# Substitutions in a minibinder against a lachesin-like protein from Acropora

The binder covered a surface of strands and adjoining loops on its target, a lachesin-like protein from Acropora. That surface combined aromatic and aliphatic side chains with glycines, serines and a few charges. Every structure and binding effect here is a prediction from computer models of the interface, not a measurement.

Target sequence, possibly a single domain: MPFTLYCLLFGILVFFPETDGANLTWNEPPPTQIVQAALNTVDHFSSTQLHEGTNNANLSWQFDLHALRFTSLAIFFGTTIIAGVGSSGFGPQPGFENQYGIDWISNQNFIRLIIFRVTFEQNGTYTCLVTAGQRTGFVSFRFESIVQVDVVDPALNNIIISSDVNVTAPAELTLNCSADGIPKPTITWVRLPVNTVVTMPLNITGEKDTGSYRCTADNGVGKPLTKDVFVDVQCDSSYG

Starting binder, 69 residues: MKIIKKKEITFKLEKGDYALDVTLFLDEDEDGNLYVDDALAFVYPKDSKNIKEDFETLNLKEFIEFINS

Each round altered the incumbent, the best design so far, and was judged against it.

## The binder's loop and first strand

Round 1 tested Lys52→Arg in the binder's loop. The lysine had packed against the target's Phe76 and Thr127, hydrogen-bonded to Thr127 and formed a salt bridge with Glu144. Predicted binding fell sharply, and the variant could not be placed reliably on the target. Arginine keeps the charge, so its broader, flatter tip may have fitted this site poorly.

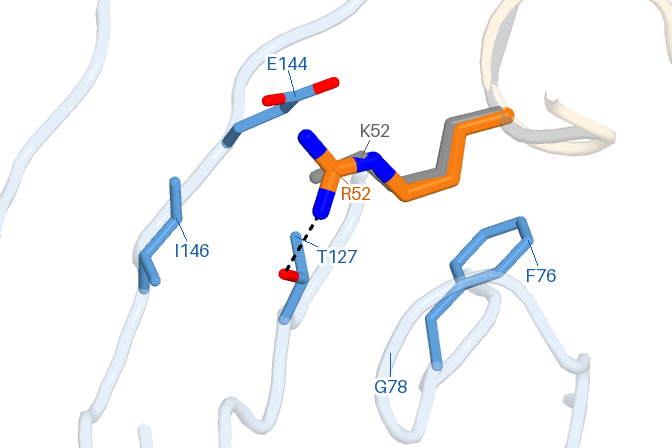
Lys52→Arg near the target's Phe76, Thr127 and Glu144, with the old side chain gray, the new one orange and target residues blue. Only one of the repeated predictions is pictured each time, with dashes for its possible hydrogen bonds; the description keeps to bonds found in a majority of the models.

Round 2 tried Glu8→Thr on the first strand, where the glutamate had made no lasting target contact. The variant was predicted to bind tighter and became the incumbent. Threonine made no lasting contact either, so the interface did not explain the gain, though its β-branched side chain generally suits strands.

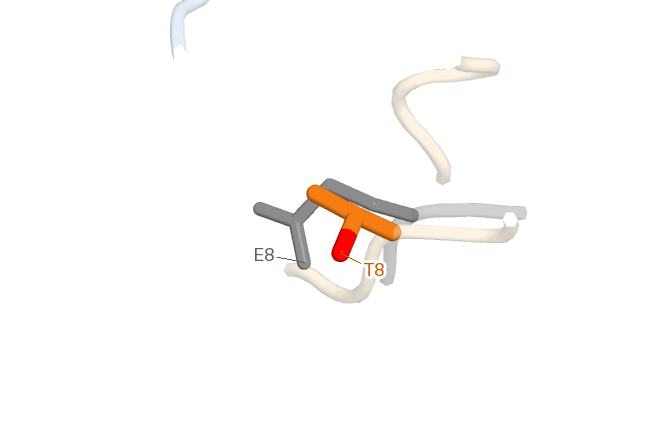
Glu8→Thr, with no target residue near enough to draw.

Round 3 introduced Asn50→Lys at a loop residue that had only grazed the target's Thr79. The modelled complex was much weaker. Lysine found no stable partner, and the binder shifted on the target. Asparagine often supports turns, so it may have helped shape the loop.

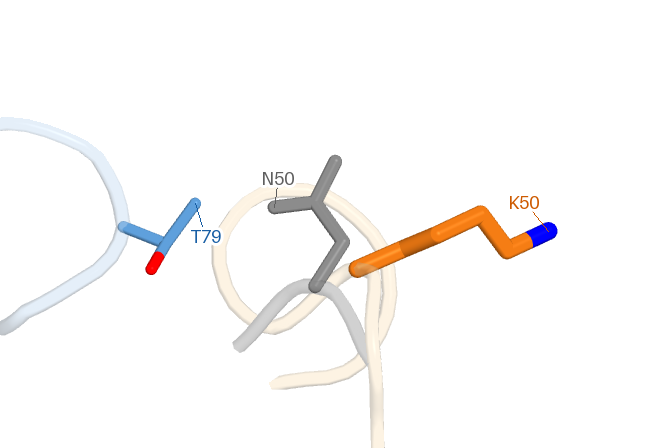
Asn50→Lys beside the target's Thr79.

Round 4 combined Thr10→Tyr/Phe42→Ser/Ile51→Val. On the first strand, Thr10 had touched the target's Pro94 and hydrogen-bonded to Glu97. On the third, Phe42 had rested on the target's Ala74, Ile81, Gly84 and Gln93, while the loop's Ile51 met the target's Phe76 and Ile81. The trio was expected to weaken the complex greatly, and no dependable binding arrangement emerged. Shrinking two neighboring hydrophobic side chains plausibly hollowed out the interface, but no single substitution could be blamed.

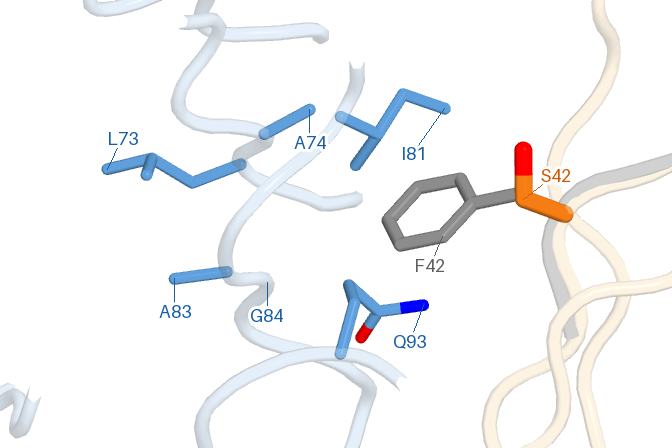
Phe42→Ser, overlaid on the earlier design's pose, near the target's Ala74, Ile81, Gly84 and Gln93.

## Around the target's Ser72 and Phe76

Round 5 made Thr57→Ser on the fourth strand, where the incumbent's threonine had packed against the target's Ser72. Computed binding rose, and the substitution was kept. Serine hydrogen-bonded to Ser72, a bond threonine had made in the starting model but not in the incumbent's. Losing the methyl group perhaps let the hydroxyl orient more freely.

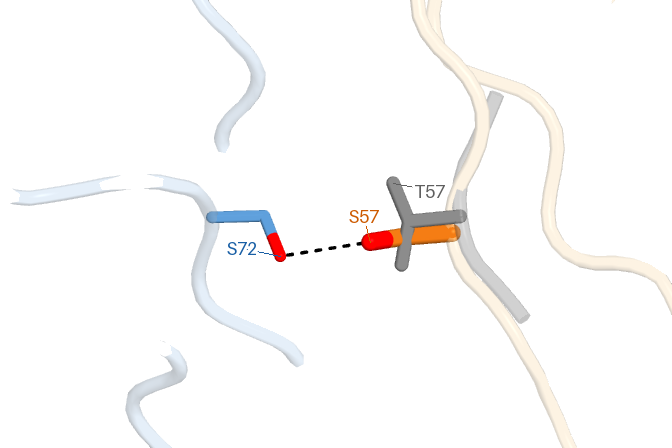
Thr57→Ser beside the target's Ser72.

Round 6 tested Ala19→Leu/Asp21→Asn/Phe55→Tyr. On the second strand, Ala19 had lacked a regular target contact and Asp21 had touched the target's Pro94. The loop's Phe55 had packed against the target's Phe76, Leu129 and Arg142, with a backbone hydrogen bond to Arg142. Predicted binding went up, and all three were carried forward.

Leu19 remained clear of the target and Asn21 stayed on Pro94, while Tyr55 kept the old contacts and added the target's Ala74. Fuller aromatic packing may have helped, as may removing a charge beside the nonpolar proline, but their shares could not be separated.

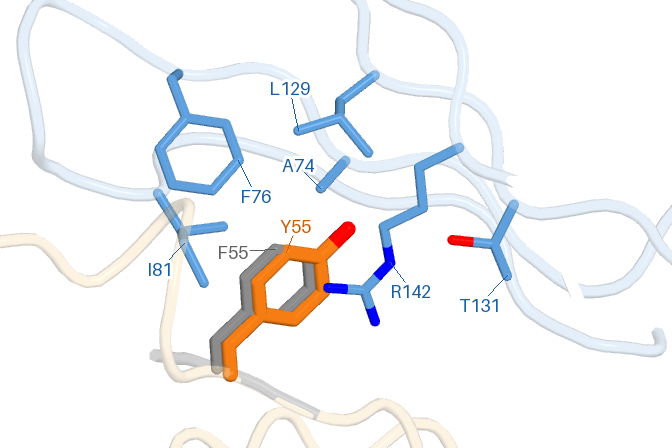
Phe55→Tyr among the target's Ala74, Phe76, Leu129 and Arg142.

Round 7 tried Asn21→Asp/Ile51→Pro/Tyr55→Phe, reversing two of those substitutions and altering the isoleucine that lay against the target's Phe76 and Ile81. The variant was predicted to bind far more weakly. Asp21 still touched the target's Pro94, and Phe55 retained tyrosine's contacts while adding Ile81. Pro51, however, left both hydrophobic partners for the target's Thr79. Lost packing and a constrained loop backbone made proline a likely contributor, although the reversals may also have mattered.

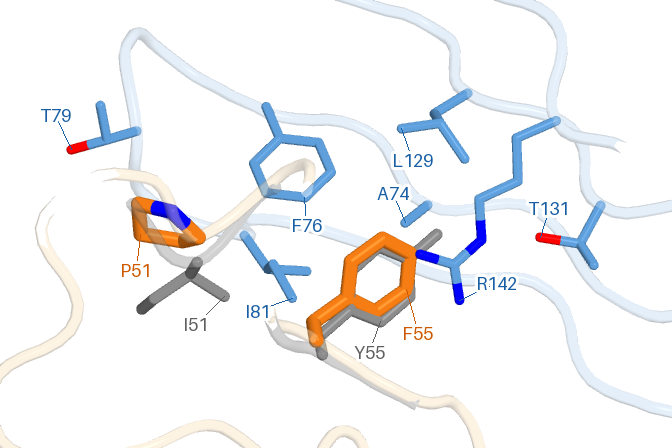
Ile51→Pro/Tyr55→Phe near the target's Phe76, Thr79, Ile81 and Leu129.

## The rim and the center

Round 8 introduced Glu53→Asp at a loop position with no persistent target contact. The modelled complex was essentially no different, and the incumbent stayed. Aspartate also found no partner, so shortening this side chain while keeping its charge apparently mattered little.

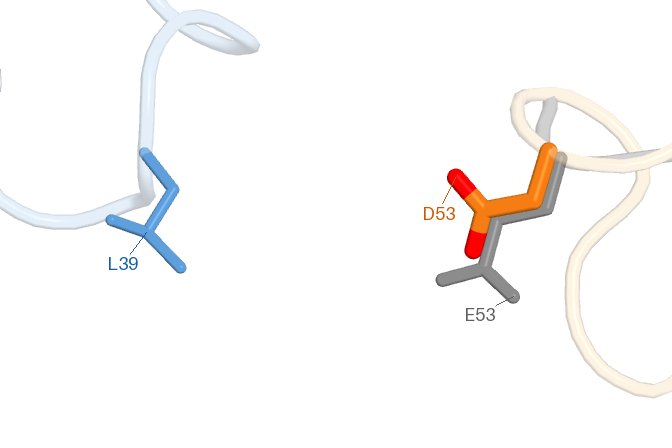
Glu53→Asp with the target's Leu39 nearby.

Round 9 made Phe11→Met on the first strand, where the ring had just brushed the target's Pro94. This was expected to leave the complex about as strong, and it was not adopted. Methionine brushed the same proline, suggesting that either hydrophobic side chain could serve.

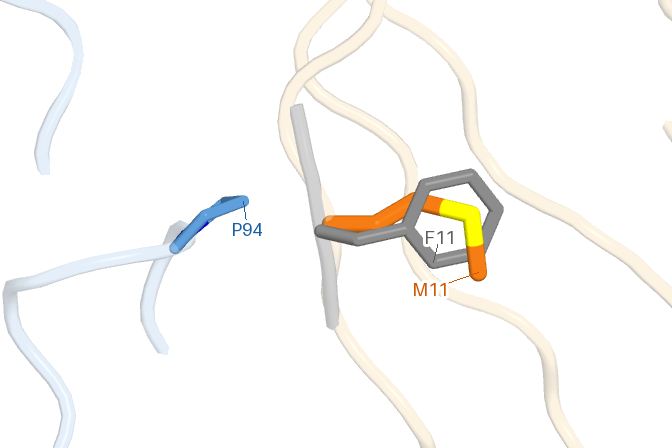
Phe11→Met beside the target's Pro94.

Round 10 combined Lys12→Glu/Phe42→Ile/Lys52→Gln. The first strand's Lys12 had lain against the target's Pro94, and Phe42 had covered the patch around the target's Ala74 and Ile81. In the incumbent, Lys52 had packed against the target's Phe76, Thr127 and Leu129, hydrogen-bonding to Thr127. Computed binding dropped steeply, and the model gave no trustworthy placement. Losing the ring or either positive charge could have contributed.

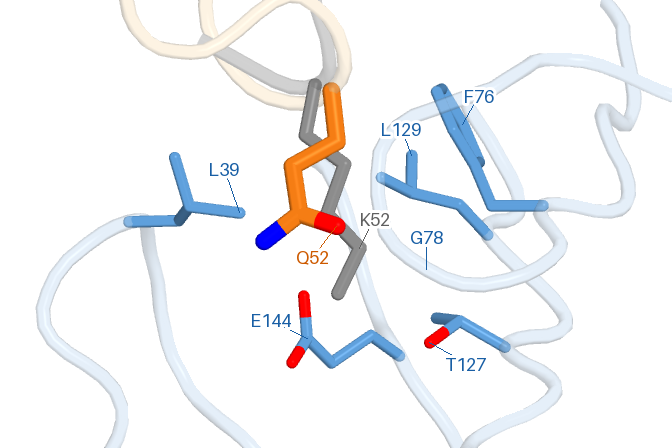
Lys52→Gln, overlaid on the earlier design's pose, near the target's Phe76, Thr127, Leu129 and Glu144.

## Along the target's serine- and glycine-rich loop

Round 11 tested Phe25→Tyr on the second strand, whose ring had packed against the target's Gly89 and Phe90. Predicted binding went down sharply. Tyrosine hydrogen-bonded to the backbone of both residues but stopped packing on Phe90. The new bonds may not have repaid the cost of stripping water from a hydroxyl in a spot suited to a nonpolar ring.

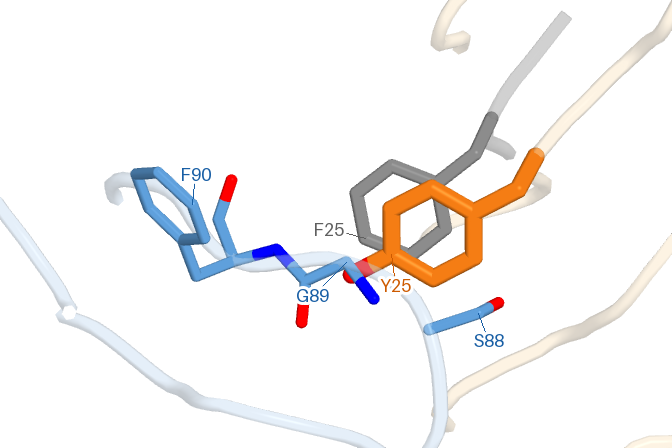
Phe25→Tyr beside the target's Ser88, Gly89 and Phe90.

Round 12 tried Asn21→Ser/Phe25→Tyr/Asp38→His. The first two positions had met the target's Pro94 and its Gly89 and Phe90, respectively, while Asp38 on the third strand had hydrogen-bonded to the target's Ser87 and Ser88. This variant was predicted to bind much more weakly.

Ser21 still touched Pro94, and Tyr25 packed on both its partners while bonding to the Phe90 backbone. His38 packed on Ser88 and bonded to its backbone, but lost the bonds to the serine side chains. The binder's Lys52 gained a backbone hydrogen bond to the target's Arg142. Since Tyr25 alone had been so costly, the effects of the other two remained uncertain.

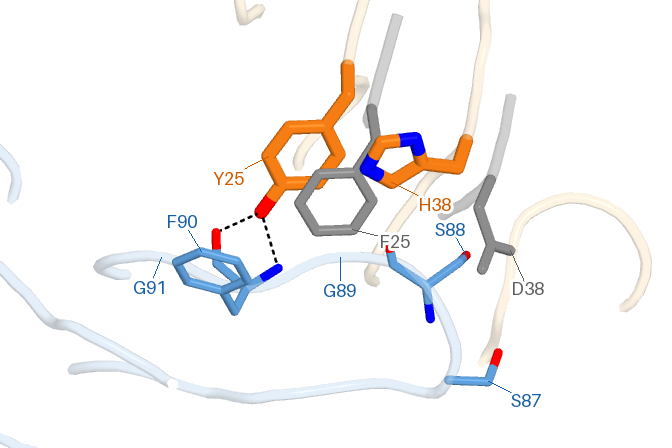
Phe25→Tyr/Asp38→His along the target's Ser87, Ser88, Gly89 and Phe90.

## The binder's fourth strand

Round 13 introduced Ser57→Asn, replacing the hydroxyl bonded to the target's Ser72. The modelled complex was far weaker. Asparagine merely packed against Ser72, and the binder's Glu56 lost its salt bridge with the target's Arg142. The amide may have sat here without a suitable hydrogen-bond partner.

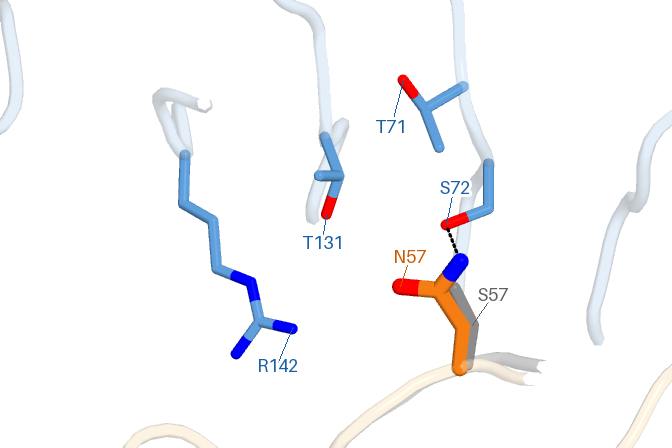
Ser57→Asn near the target's Ser72, Thr131 and Arg142.

Round 14 made Ser57→Tyr, again replacing the partner of the target's Ser72. It was expected to leave binding roughly unchanged, and serine stayed. Tyrosine packed against the target's Thr71, Ser72 and Gly86 and hydrogen-bonded to the Ser87 backbone. The binder's Asp38 gained a bond to the target's Gly89 backbone, while the binder's Leu40 lost touch with Gly86. The new contacts seemingly offset those lost, and size alone could not have been asparagine's problem.

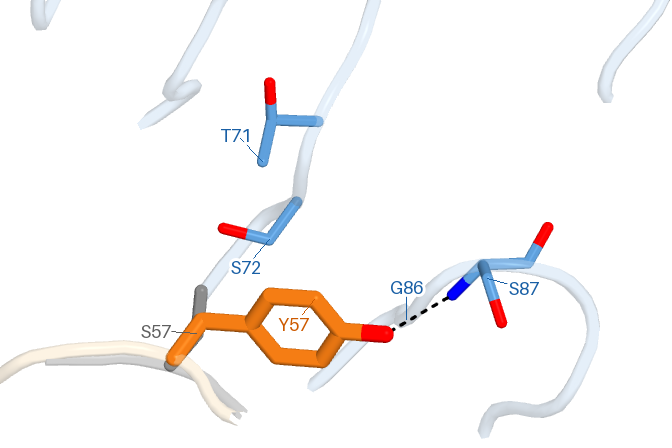
Ser57→Tyr beside the target's Thr71, Ser72, Gly86 and Ser87.

Round 15 tested Glu56→Ala, removing the salt bridge to the target's Arg142. Computed binding stayed about level, and glutamate was retained. Alanine only skimmed the arginine. The bridge apparently added little, as is common for charge pairs exposed to water, so its loss was unlikely to explain round 13.

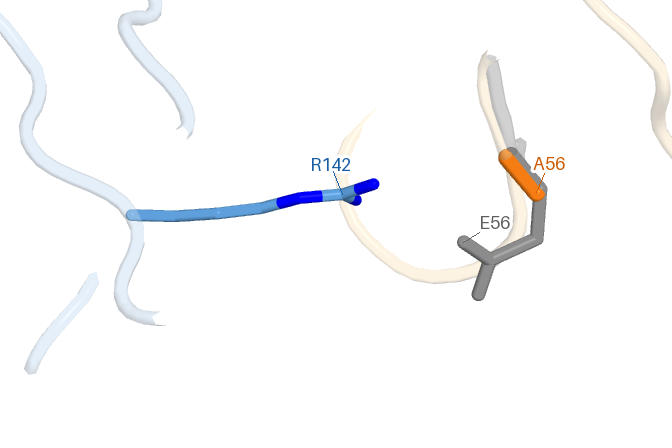
Glu56→Ala beside the target's Arg142.

## The complete interface

The best design came from round 6 and carried Glu8→Thr/Ala19→Leu/Asp21→Asn/Phe55→Tyr/Thr57→Ser. It was predicted to bind far better than the starting binder, with a confidently modelled interface.

Its sequence: MKIIKKKTITFKLEKGDYLLNVTLFLDEDEDGNLYVDDALAFVYPKDSKNIKEDYESLNLKEFIEFINS

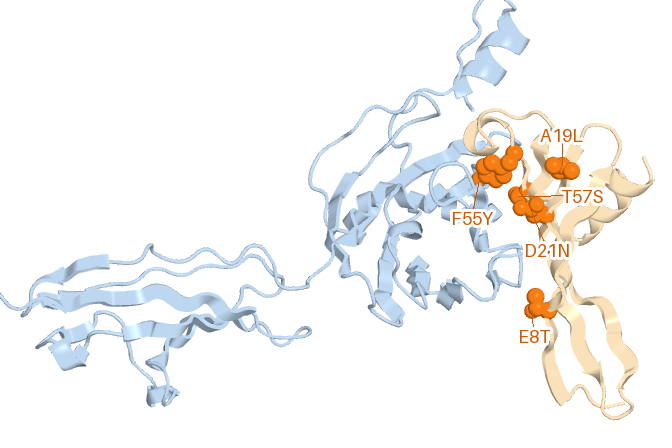
The whole final complex, with the target pale blue, the binder pale orange and side chains that differ from the start as orange spheres.

The predictions favored a hydrophobic center, with the binder's Leu40 over the target's Gly84 to Gly86, and its Phe42, Ile51 and Tyr55 over the target's Ala74, Phe76, Ile81 and Leu129. Evidence for those side chains came only from contacts and combined substitutions. Single substitutions supported phenylalanine at binder position 25 against the target's Phe90, lysine at 52 by the target's Thr127, and asparagine at 50. They also favored serine at 57 facing the target's Ser72, with tyrosine about equal, and threonine at 8 away from the interface.

Around that center, the best model placed the binder's Asp38 against the target's Ser87 and Ser88, and its Thr10, Lys12 and Asn21 around the target's Pro94. Binder positions 11, 53 and 56 tolerated the substitutions tried. The predictions argued against Tyr25, Lys50, Arg52 and Asn57 in the binder and, less directly, against giving up the aromatic ring at 42 or the isoleucine at 51.